# An antibody Fv against a Rhodospirillales anti-sigma-factor antagonist

The starting design is an antibody Fv that sits across a mostly helical face of its target, an anti-sigma-factor antagonist from Rhodospirillales. All structures and binding outcomes here are computed predictions, and none has been measured in an experiment. Residues are numbered sequentially along each chain.

Target sequence: MECTSQAIGGDLIFTLSGRMTFKDHKQFRNVLQDVSKNVYQRAIFDLNRLEFIDSFGVGMLLIVKDAAETRSKSVVLRKPQGQVEHMVQIAKLAKLFTVE

Starting design: VH: QVQLVQSGAEVKKPGASVKLSCKASGYTFTDFNMHWVRQAPGQSLEWLGWIIIGSGYTQYSQKFQDRVTITRDTSARTSYMELSSLRSGDTAVYFCARPGPFRSFTTLAYWGKGTLVTVSS VL: DIQMTQSPDSLAVSLGERATINCKSSQSDPNDEFAQKLVAWYQQKPGQPPKVLIYWATRRISGVPDRFSASGSGTDFTLTISSLQAADVAVYYCHQNLFESSTFGQGTKVEIK

Folding the sequences together gives this model.
């Protein structure tokens, strides 16, 4: 998985590509630190180029969501595609995240 | 329903090896890791290692890495744990365990009933 | 390798009273929020495999009675049974799964006084 971030206005945007799985847990420690320490209103996960996510990947997103919401910030999932969109439906993430 | 069905009890002599099995059902076997954990009578839980079922990649406890081998057969939906050079201190119940989904991926949510291995002269 | 150190080793509590179990991780970074999410608590009764009660250090698994609560951050974690019942007689384990290694505490035996 590749992950880049940028701040645009009140949005902290994480752009994900490739495959998001258990192997990426170290990268998600950094994402969680950014969500916990930065100033923003929304954390956005841009999933447009993400090709695959498994149950561990969903679990990592849920950990980041918990951290952001503890700080009264919202989390958005943006443009899930293909298998990732299917996983968003199976895990019922639209009940937990704003999905755009 | 997730079920983990383990092989029957084993009696072994010191110096032998044992290979235990754990057959999974009720989920897509290749989507989750499998952990192996043991418990000697009256003692704490000891983690032996895990295997990524999809890739076959393993991680072992430092204590057991020289004697333990964890494998799987994806067509049989079965994980195996082999412990070599058995000694009396290896007498324990051996469990297989699977992580929970999503939020609970950090836990061992599903356990087999365990297999007793007795090592005695 | 990390260590999970529980206290006490055993605990005798009267029915309806509070039981408190402490667990300390040797994890070196107390500000590692991800490592804290990897802490769980388990209940084990004789002849049975362990049952997970708490995930993410503080959250109850669905179906776990609300008399079980957990707290902690950094390296110090606590499981509390607010009003002990006979069904709660068991050994309790804390656990931290860092993926490269996984460690259970030595266990705390909870009995009725």
């Amino acid at each position: 998985m590749e992950c880049t971030s940028q701040a645009i206005g009140g949005d902290l945007i994480f752009t994900l590509s490739g495959r998001m799985t258990f192997k990426d847990h170290k990268q998600f420690r950094n994402v969680l630190q950014d969500v916990s320490k930065n100033v923003y209103q929304r954390a956005i996960f841009d999933l447009n180029r993400l090709e695959f996510i498994d149950s561990f990947g969903v679990g990592m997103l849920l950990i980041v969501k918990d951290a952001a919401e503890t700080r009264s910030k919202s989390v958005v999932l943006r443009k899930p595609q293909g298998q990732v969109e299917h996983m968003v439906q199976i895990a019922k993430l639209a009940k937990l995240f704003t999905v755009e | 329903q997730v079920q983990l069905v383990q092989s029957g009890a084993e009696v072994k002599k010191p110096g032998a090896s044992v290979k235990l099995s754990c057959k999974a059902s009720g989920y897509t076997f290749t989507d989750f890791n499998m952990h192996w954990v043991r418990q000697a009578p009256g003692q704490s839980l000891e983690w032996l290692g895990w295997i990524i079922i999809g890739s076959g990649y393993t991680q072992y406890s430092q204590k057991f890495q020289d004697r333990v081998t964890i494998t799987r057969d994806t067509s049989a939906r079965t994980s195996y744990m082999e412990l070599s050079s058995l000694r009396s201190g290896d007498t324990a119940v051996y469990f297989c365990a699977r992580p929970g989904p999503f939020r609970s991926f950090t836990t061992l949510a599903y356990w087999g009933k365990g297999t007793l291995v007795t090592v005695s002269s | 390798d990390i260590q999970m150190t529980q206290s006490p080793d055993s605990l005798a509590v009267s029915l309806g009273e509070r039981a408190t179990i402490n667990c300390k991780s040797s994890q070196s970074d107390p500000n590692d929020e991800f490592a804290q999410k990897l802490v769980a608590w388990y209940q084990q009764k004789p002849g049975q495999p362990p049952k997970v009660l708490i995930y993410w250090a503080t959250r109850r698994i669905s179906g776990v009675p609300d008399r079980f609560s957990a707290s902690g951050s950094g390296t110090d974690f606590t499981l509390t049974i607010s009003s002990l019942q006979a069904a709660d007689v068991a050994v309790y384990y804390c656990h931290q799964n860092l993926f490269e290694s996984s460690t259970f505490g030595q266990g705390t035996k909870v009995e009725i006084k």

Heavy-chain W50 and I52, in CDR-H2, rest on target F22 in a loop. From CDR-H3, heavy-chain F102 and F105 lie along the target helix running from S55 through I63. Light-chain F34, in CDR-L1, fits among target H25, R29, L32 and I63, while charged light-chain residues pair with target R29, D66 and R71.

Each candidate is made from, and compared with, the best design so far, called the reference.

## CDR-H2 and the target loop

Q: What happens when heavy-chain W50L replaces an aromatic side chain with a smaller aliphatic one?

A: Predicted binding is essentially unchanged, and the reference stays. Leucine rests against target F22 as tryptophan does, so this contact apparently does not need the large ring.

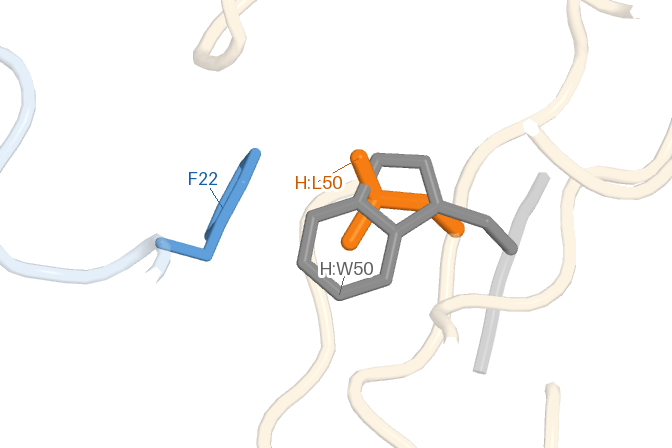
Heavy-chain W50L is shown beside target F22, with the old side chain gray, the new one orange and target residues blue. The close-ups each come from a single predicted structure, whose polar contacts are dashed; the text goes by what most predictions agree on, which may be fewer bonds.

Q: How does heavy-chain I52E, in the same loop, affect the complex?

A: It is predicted to stabilize the complex and becomes part of the reference. Isoleucine packs against target F22, whereas glutamate only grazes it, and heavy-chain N33 loses its contact with target F56. These contacts do not explain the gain.

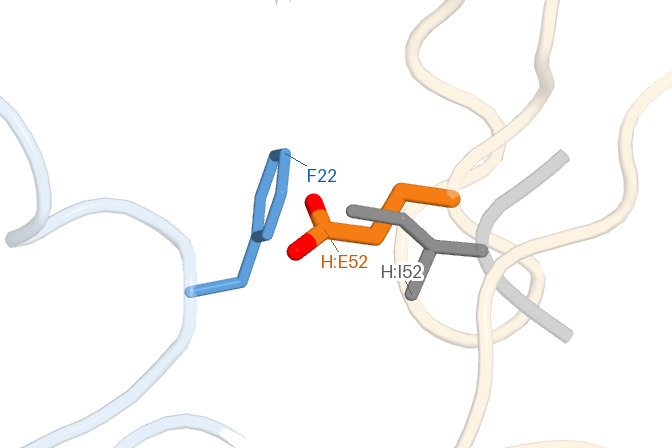
Heavy-chain I52E is shown with target F22.

## The loops facing the target helices

Q: What follows from heavy-chain F102Y together with light-chain A35W and F99V?

A: The result is a predicted loss. Heavy-chain Y102 keeps the backbone hydrogen bond to target S55 and the contacts with V58 and A91, but no longer packs against S55 or M87. Light-chain W35 hardly reaches target R29, much like alanine, and light-chain V99 still meets target F22 and H25. Tyrosine's hydroxyl may suit this largely nonpolar patch poorly, though the combination prevents assigning blame.

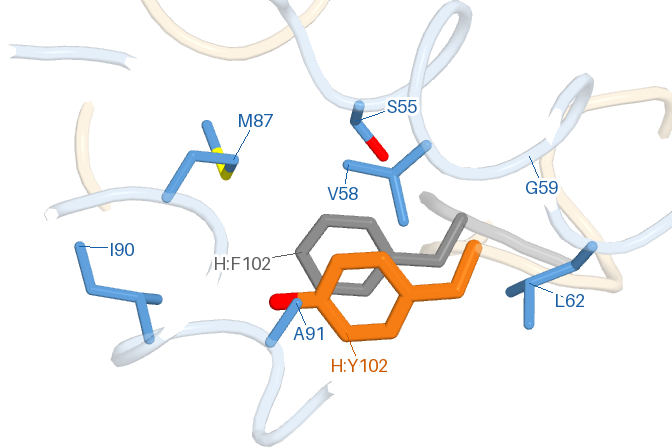
Heavy-chain F102Y is shown among target S55, V58, M87 and A91.

Q: How does a candidate with heavy-chain P99E and R103V plus light-chain F34L fare?

A: The modelled interaction gets weaker. Heavy-chain E99 trades proline's packing on target F56 for a hydrogen bond to target S55, while heavy-chain F102 loses its own backbone bond to that serine. Heavy-chain V103 still touches target L62. Light-chain L34 keeps target R29 and I63 but gives up H25 and L32. Either disturbed region could be responsible.

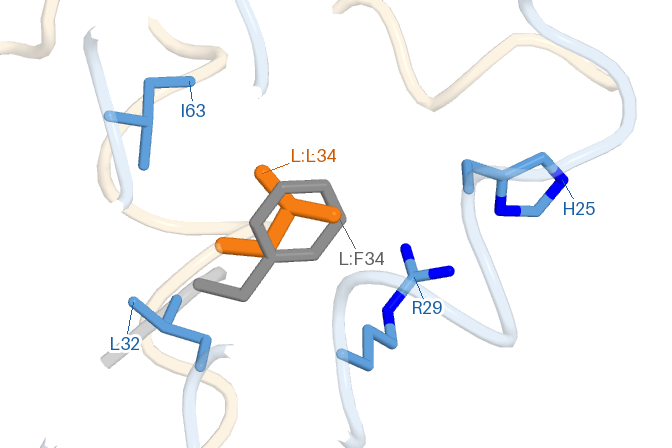
Light-chain F34L is shown with target H25, R29, L32 and I63.

Q: What does light-chain F34V do on its own?

A: It is predicted to impair binding. Valine retains target R29 and L32 but loses H25 and I63, and neighboring light-chain E33 comes away from target L32. Although hydrophobic, valine seems too short to span the space between the helices.

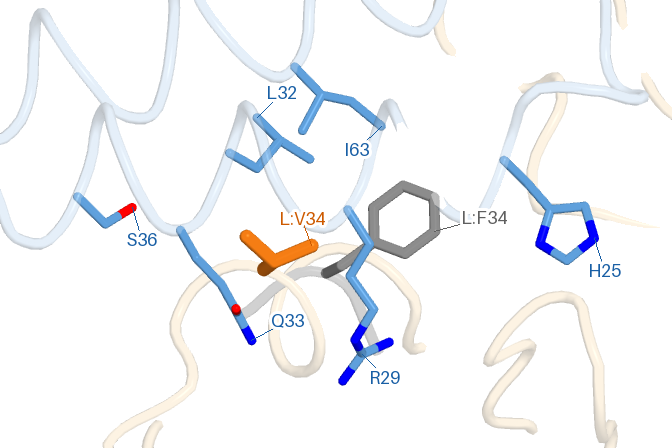
Light-chain F34V is shown among target H25, R29, L32 and I63.

Q: What is the effect of combining heavy-chain D31S and F105I with light-chain W56V?

A: Together they are predicted to destabilize the complex. Heavy-chain I105 keeps target F56 and G59 and picks up F22 and S55, but leaves M60 and I63. Light-chain V56 holds only target I63, where tryptophan also covers L62 and D66. Heavy-chain S31 gains a backbone hydrogen bond to target S55 as heavy-chain F102 loses one. Reduced coverage of the helix is a plausible cause, but no single change is isolated.

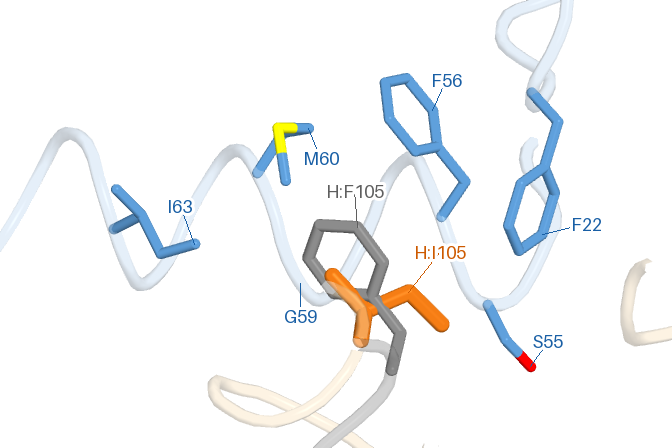
Heavy-chain F105I is shown with target F22, S55, F56, G59, M60 and I63.

Q: How does the complex respond to an acid in CDR-L1, with light-chain F34D?

A: There is a large predicted loss. Aspartate keeps target L32 but abandons H25, R29 and I63, instead forming a hydrogen bond to S36 and a salt bridge with R71. Light-chain E33 loses its contacts with target L32 and S36, and heavy-chain F102 loses target M87. The new polar bonds apparently fall well short of replacing the ring's hydrophobic packing.

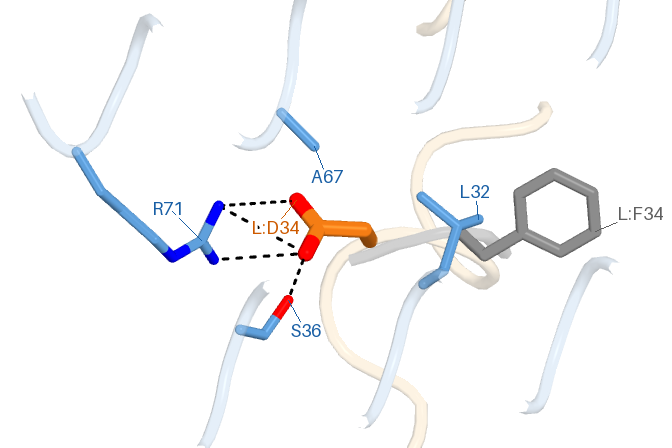
Light-chain F34D is shown with target L32, S36, A67 and R71, the old binder being overlaid on the new pose.

## Around target F22, K23 and K26

Q: What comes of heavy-chain Y57E in CDR-H2?

A: The modelled interaction gets stronger, and the change is carried forward alongside heavy-chain I52E. Tyrosine has no steady contact with the target, whereas glutamate forms a salt bridge with target K23. The likely benefit is a complementary charge gained without giving up established packing.

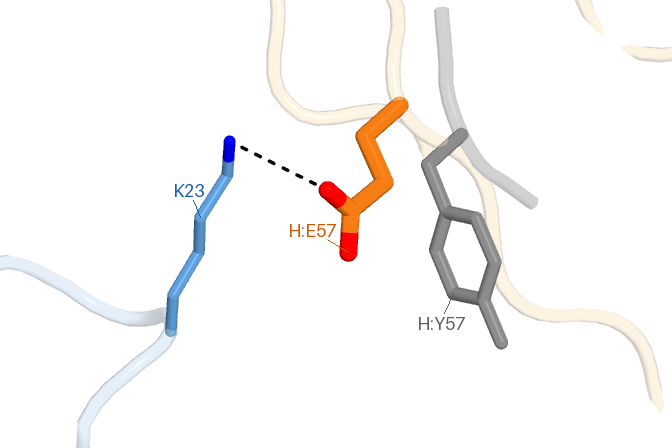
Heavy-chain Y57E is shown beside target K23.

Q: What happens with light-chain E100L in CDR-L3?

A: This change is predicted to destabilize the complex. Glutamate both lies against target K26 and forms a salt bridge with it, while leucine only brushes it. This basic stretch of the target seems to favor an acidic partner.

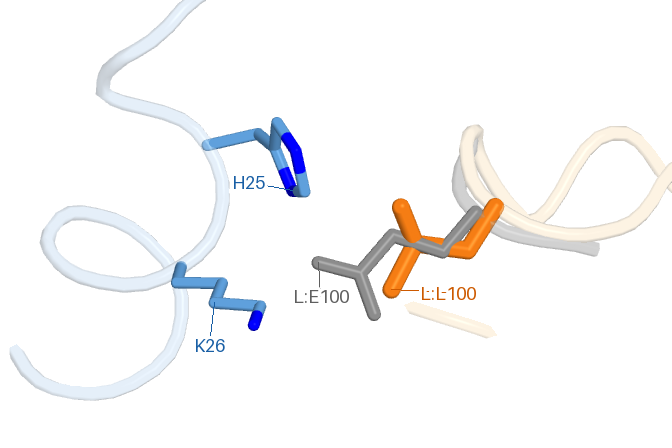
Light-chain E100L is shown with target H25 and K26.

Q: How does heavy-chain N33G in CDR-H1 compare with the reference?

A: It gives a predicted loss. Asparagine only skims target F22, and glycine only skims target F56, so the direct contacts explain little. Heavy-chain W50 and E52 gain some packing, but heavy-chain F102 loses its backbone hydrogen bond to target S55. The asparagine may help position the neighboring loops.

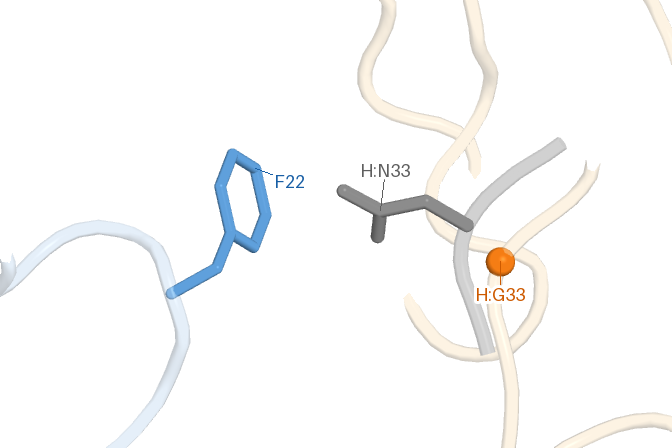
Heavy-chain N33G is shown near target F22.

## The helical face and its edges

Q: What does light-chain K37R, an exchange of basic residues in CDR-L1, do?

A: Predicted binding stays about level, so lysine remains. Arginine preserves the packing on target I63 and the salt bridge with D66, and adds a contact with A67. The two side chains appear to do much the same job.

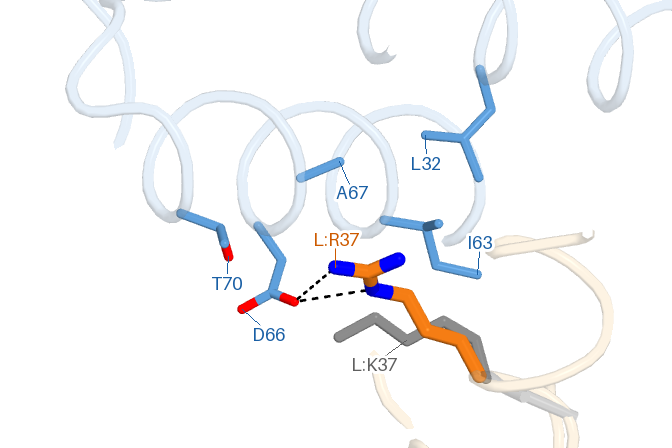
Light-chain K37R is shown with target I63, D66 and A67.

Q: What is the outcome of heavy-chain F102L?

A: The modelled interaction weakens. Phenylalanine lies against target S55, V58, M87 and A91 and makes a backbone hydrogen bond to S55. Leucine gives all of this up and touches L62 instead, while heavy-chain R103 comes near the like charge of target K65. Hydrophobicity alone seems insufficient here, and the ring's shape and reach probably matter.

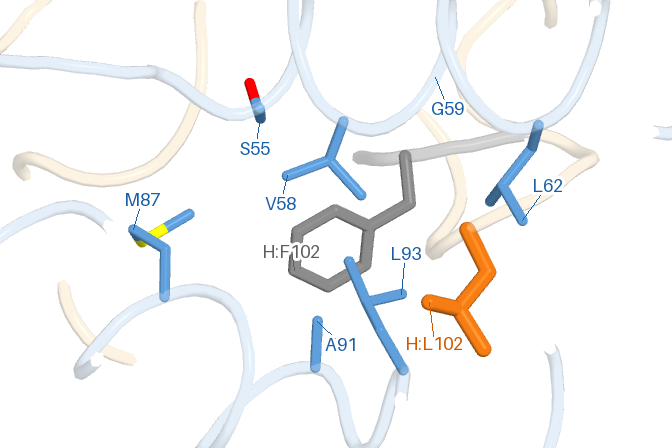
Heavy-chain F102L is shown among target S55, V58, L62, M87 and A91.

Q: How do heavy-chain F32I, W50Y and E52H perform together?

A: There is no clear predicted gain or loss, and none is kept. Heavy-chain I32 and Y50 have only glancing contacts where their predecessors pack on target S55 and F22, respectively. Heavy-chain H52 settles against target F22, whereas glutamate in the current reference lies against K23. These positions may be tolerant, or the effects may cancel.

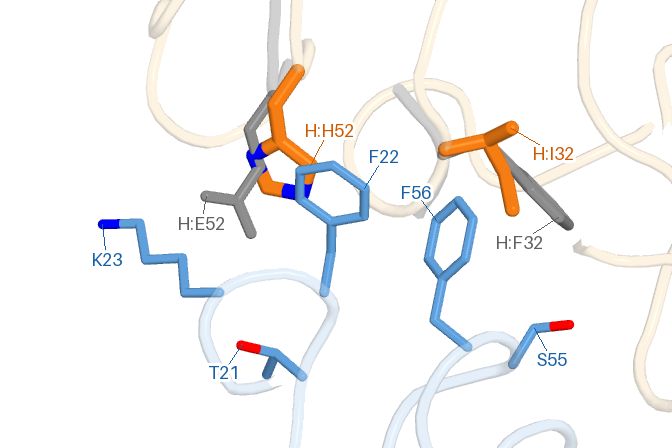
Heavy-chain E52H and F32I are shown with target F22, K23, S55 and F56.

Q: What results from light-chain F34Q, a neutral polar replacement?

A: It is predicted to impair binding. In the current reference, the ring contacts target R29, L32, M60 and I63, and glutamine keeps only R29 and L32. Light-chain D32 and E33 also lose their salt bridges with target R29 and R71, although light-chain E100 gains one with R29. An amide is probably a poor match for the nonpolar floor of this site.

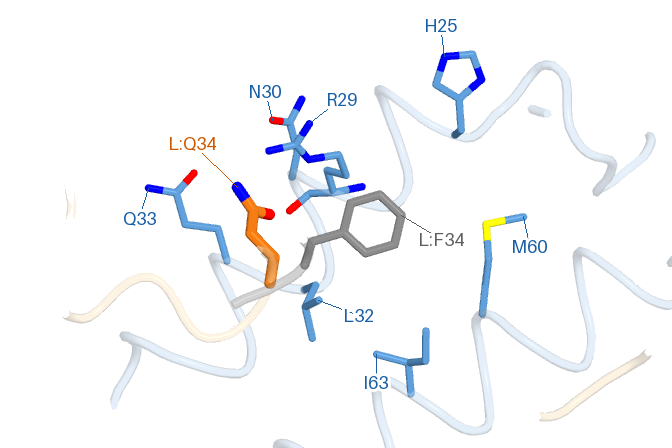
Light-chain F34Q is shown among target R29, L32, M60 and I63.

Q: What happens when heavy-chain S55N is combined with light-chain F34L and K37Y?

A: The combination is predicted to improve binding and becomes the reference. Light-chain L34 keeps target R29, L32 and I63, exchanging M60 for F28. Light-chain Y37 gives up the salt bridge with target D66 but packs against L32, I63 and D66, and hydrogen-bonds to D66 and the backbone of A67. Heavy-chain N55, like the serine before it, hardly touches target K23.

Leucine and tyrosine may cover the hydrophobic patch well as a pair. However, none of these changes is tested alone, and light-chain F34L also appears in an earlier candidate with a predicted loss, so the credit belongs to the set.

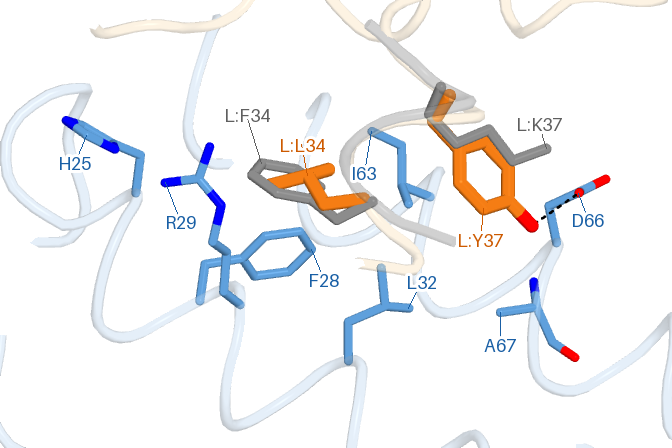
Light-chain F34L and K37Y are shown with target F28, R29, L32, I63, D66 and A67.

## The heavy-chain loops near target S55 and F56

Q: How does a candidate carrying heavy-chain N33A, G54V and F105L fare?

A: It is predicted to destabilize the complex, and the pose shifts. Heavy-chain A33 loses asparagine's faint contacts, while heavy-chain V54 newly reaches target F52. Heavy-chain L105 touches target S55 and G59 but loses F56, M60 and I63. Heavy-chain P99 also leaves target F56, and heavy-chain F102 no longer bonds to or packs on target S55. Removing the ring could unseat CDR-H3, though the other changes may contribute.

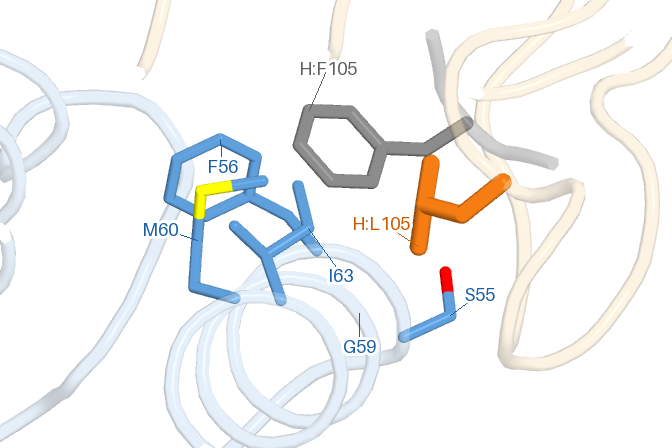
Heavy-chain F105L is shown with target S55, F56, G59, M60 and I63.

Q: What is the effect of heavy-chain D31G in CDR-H1?

A: The modelled interaction is about as strong as before, and the reference stands. Aspartate just grazes target F56, and glycine just grazes target D54. Light-chain F99 gains contact with target F56 as heavy-chain P99 loses it. The changed side chain appears peripheral.

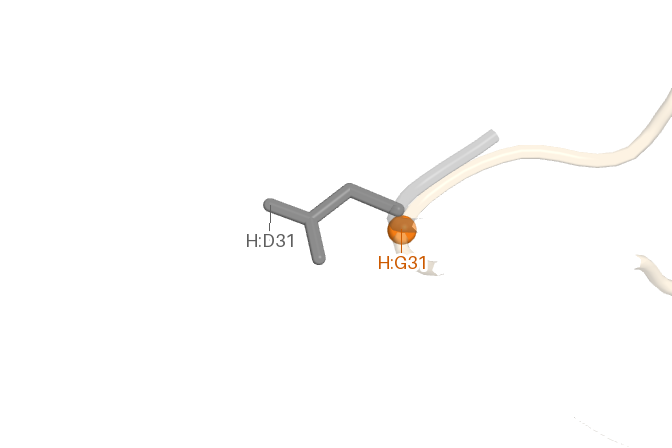
Heavy-chain D31G is shown with no target residue close enough to be drawn.

## What the target asks of a binder

The best design overall carries heavy-chain I52E, S55N and Y57E with light-chain F34L and K37Y. It shows a large predicted gain over the start, and its interface is modelled with confidence.

Final design: VH: QVQLVQSGAEVKKPGASVKLSCKASGYTFTDFNMHWVRQAPGQSLEWLGWIEIGNGETQYSQKFQDRVTITRDTSARTSYMELSSLRSGDTAVYFCARPGPFRSFTTLAYWGKGTLVTVSS VL: DIQMTQSPDSLAVSLGERATINCKSSQSDPNDELAQYLVAWYQQKPGQPPKVLIYWATRRISGVPDRFSASGSGTDFTLTISSLQAADVAVYYCHQNLFESSTFGQGTKVEIK

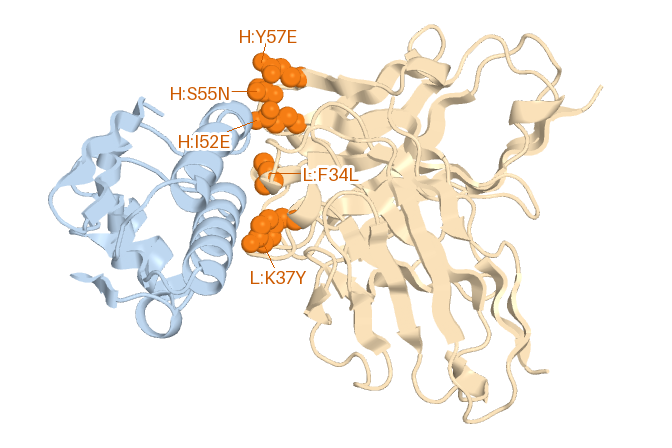
The whole final complex is shown with the target pale blue, the binder pale orange and the side chains that differ from the start as orange spheres.

The predictions favor a hydrophobic center. Heavy-chain F102 covers target V58, M87 and A91, and its backbone hydrogen bond to target S55 is missing in several candidates with predicted losses. Heavy-chain F105 and light-chain W56 cover the helix around target I63. Keeping both aromatic looks prudent, although their replacements are tested only in combinations.

Light-chain position 34 appears to need a nonpolar side chain that reaches both target L32 and I63. Phenylalanine serves, as does leucine in the set that includes light-chain Y37, whose ring and hydroxyl offer both packing and hydrogen bonding near target D66 and A67.

Around that center, the predictions favor acids facing the target's basic residues. Heavy-chain E57 pairs with target K23 when introduced, though that bridge is not among the final model's main contacts. Light-chain E100 pairs with target K26 or, in the final model, R29. Glutamate is also favored over isoleucine at heavy-chain position 52, for unclear reasons, while heavy-chain positions 31 and 50 tolerate the smaller residues tried.

The predictions argue against replacing heavy-chain F102 or light-chain E100 with leucine, against glycine at heavy-chain position 33, and against a short or polar side chain at light-chain position 34, above all aspartate.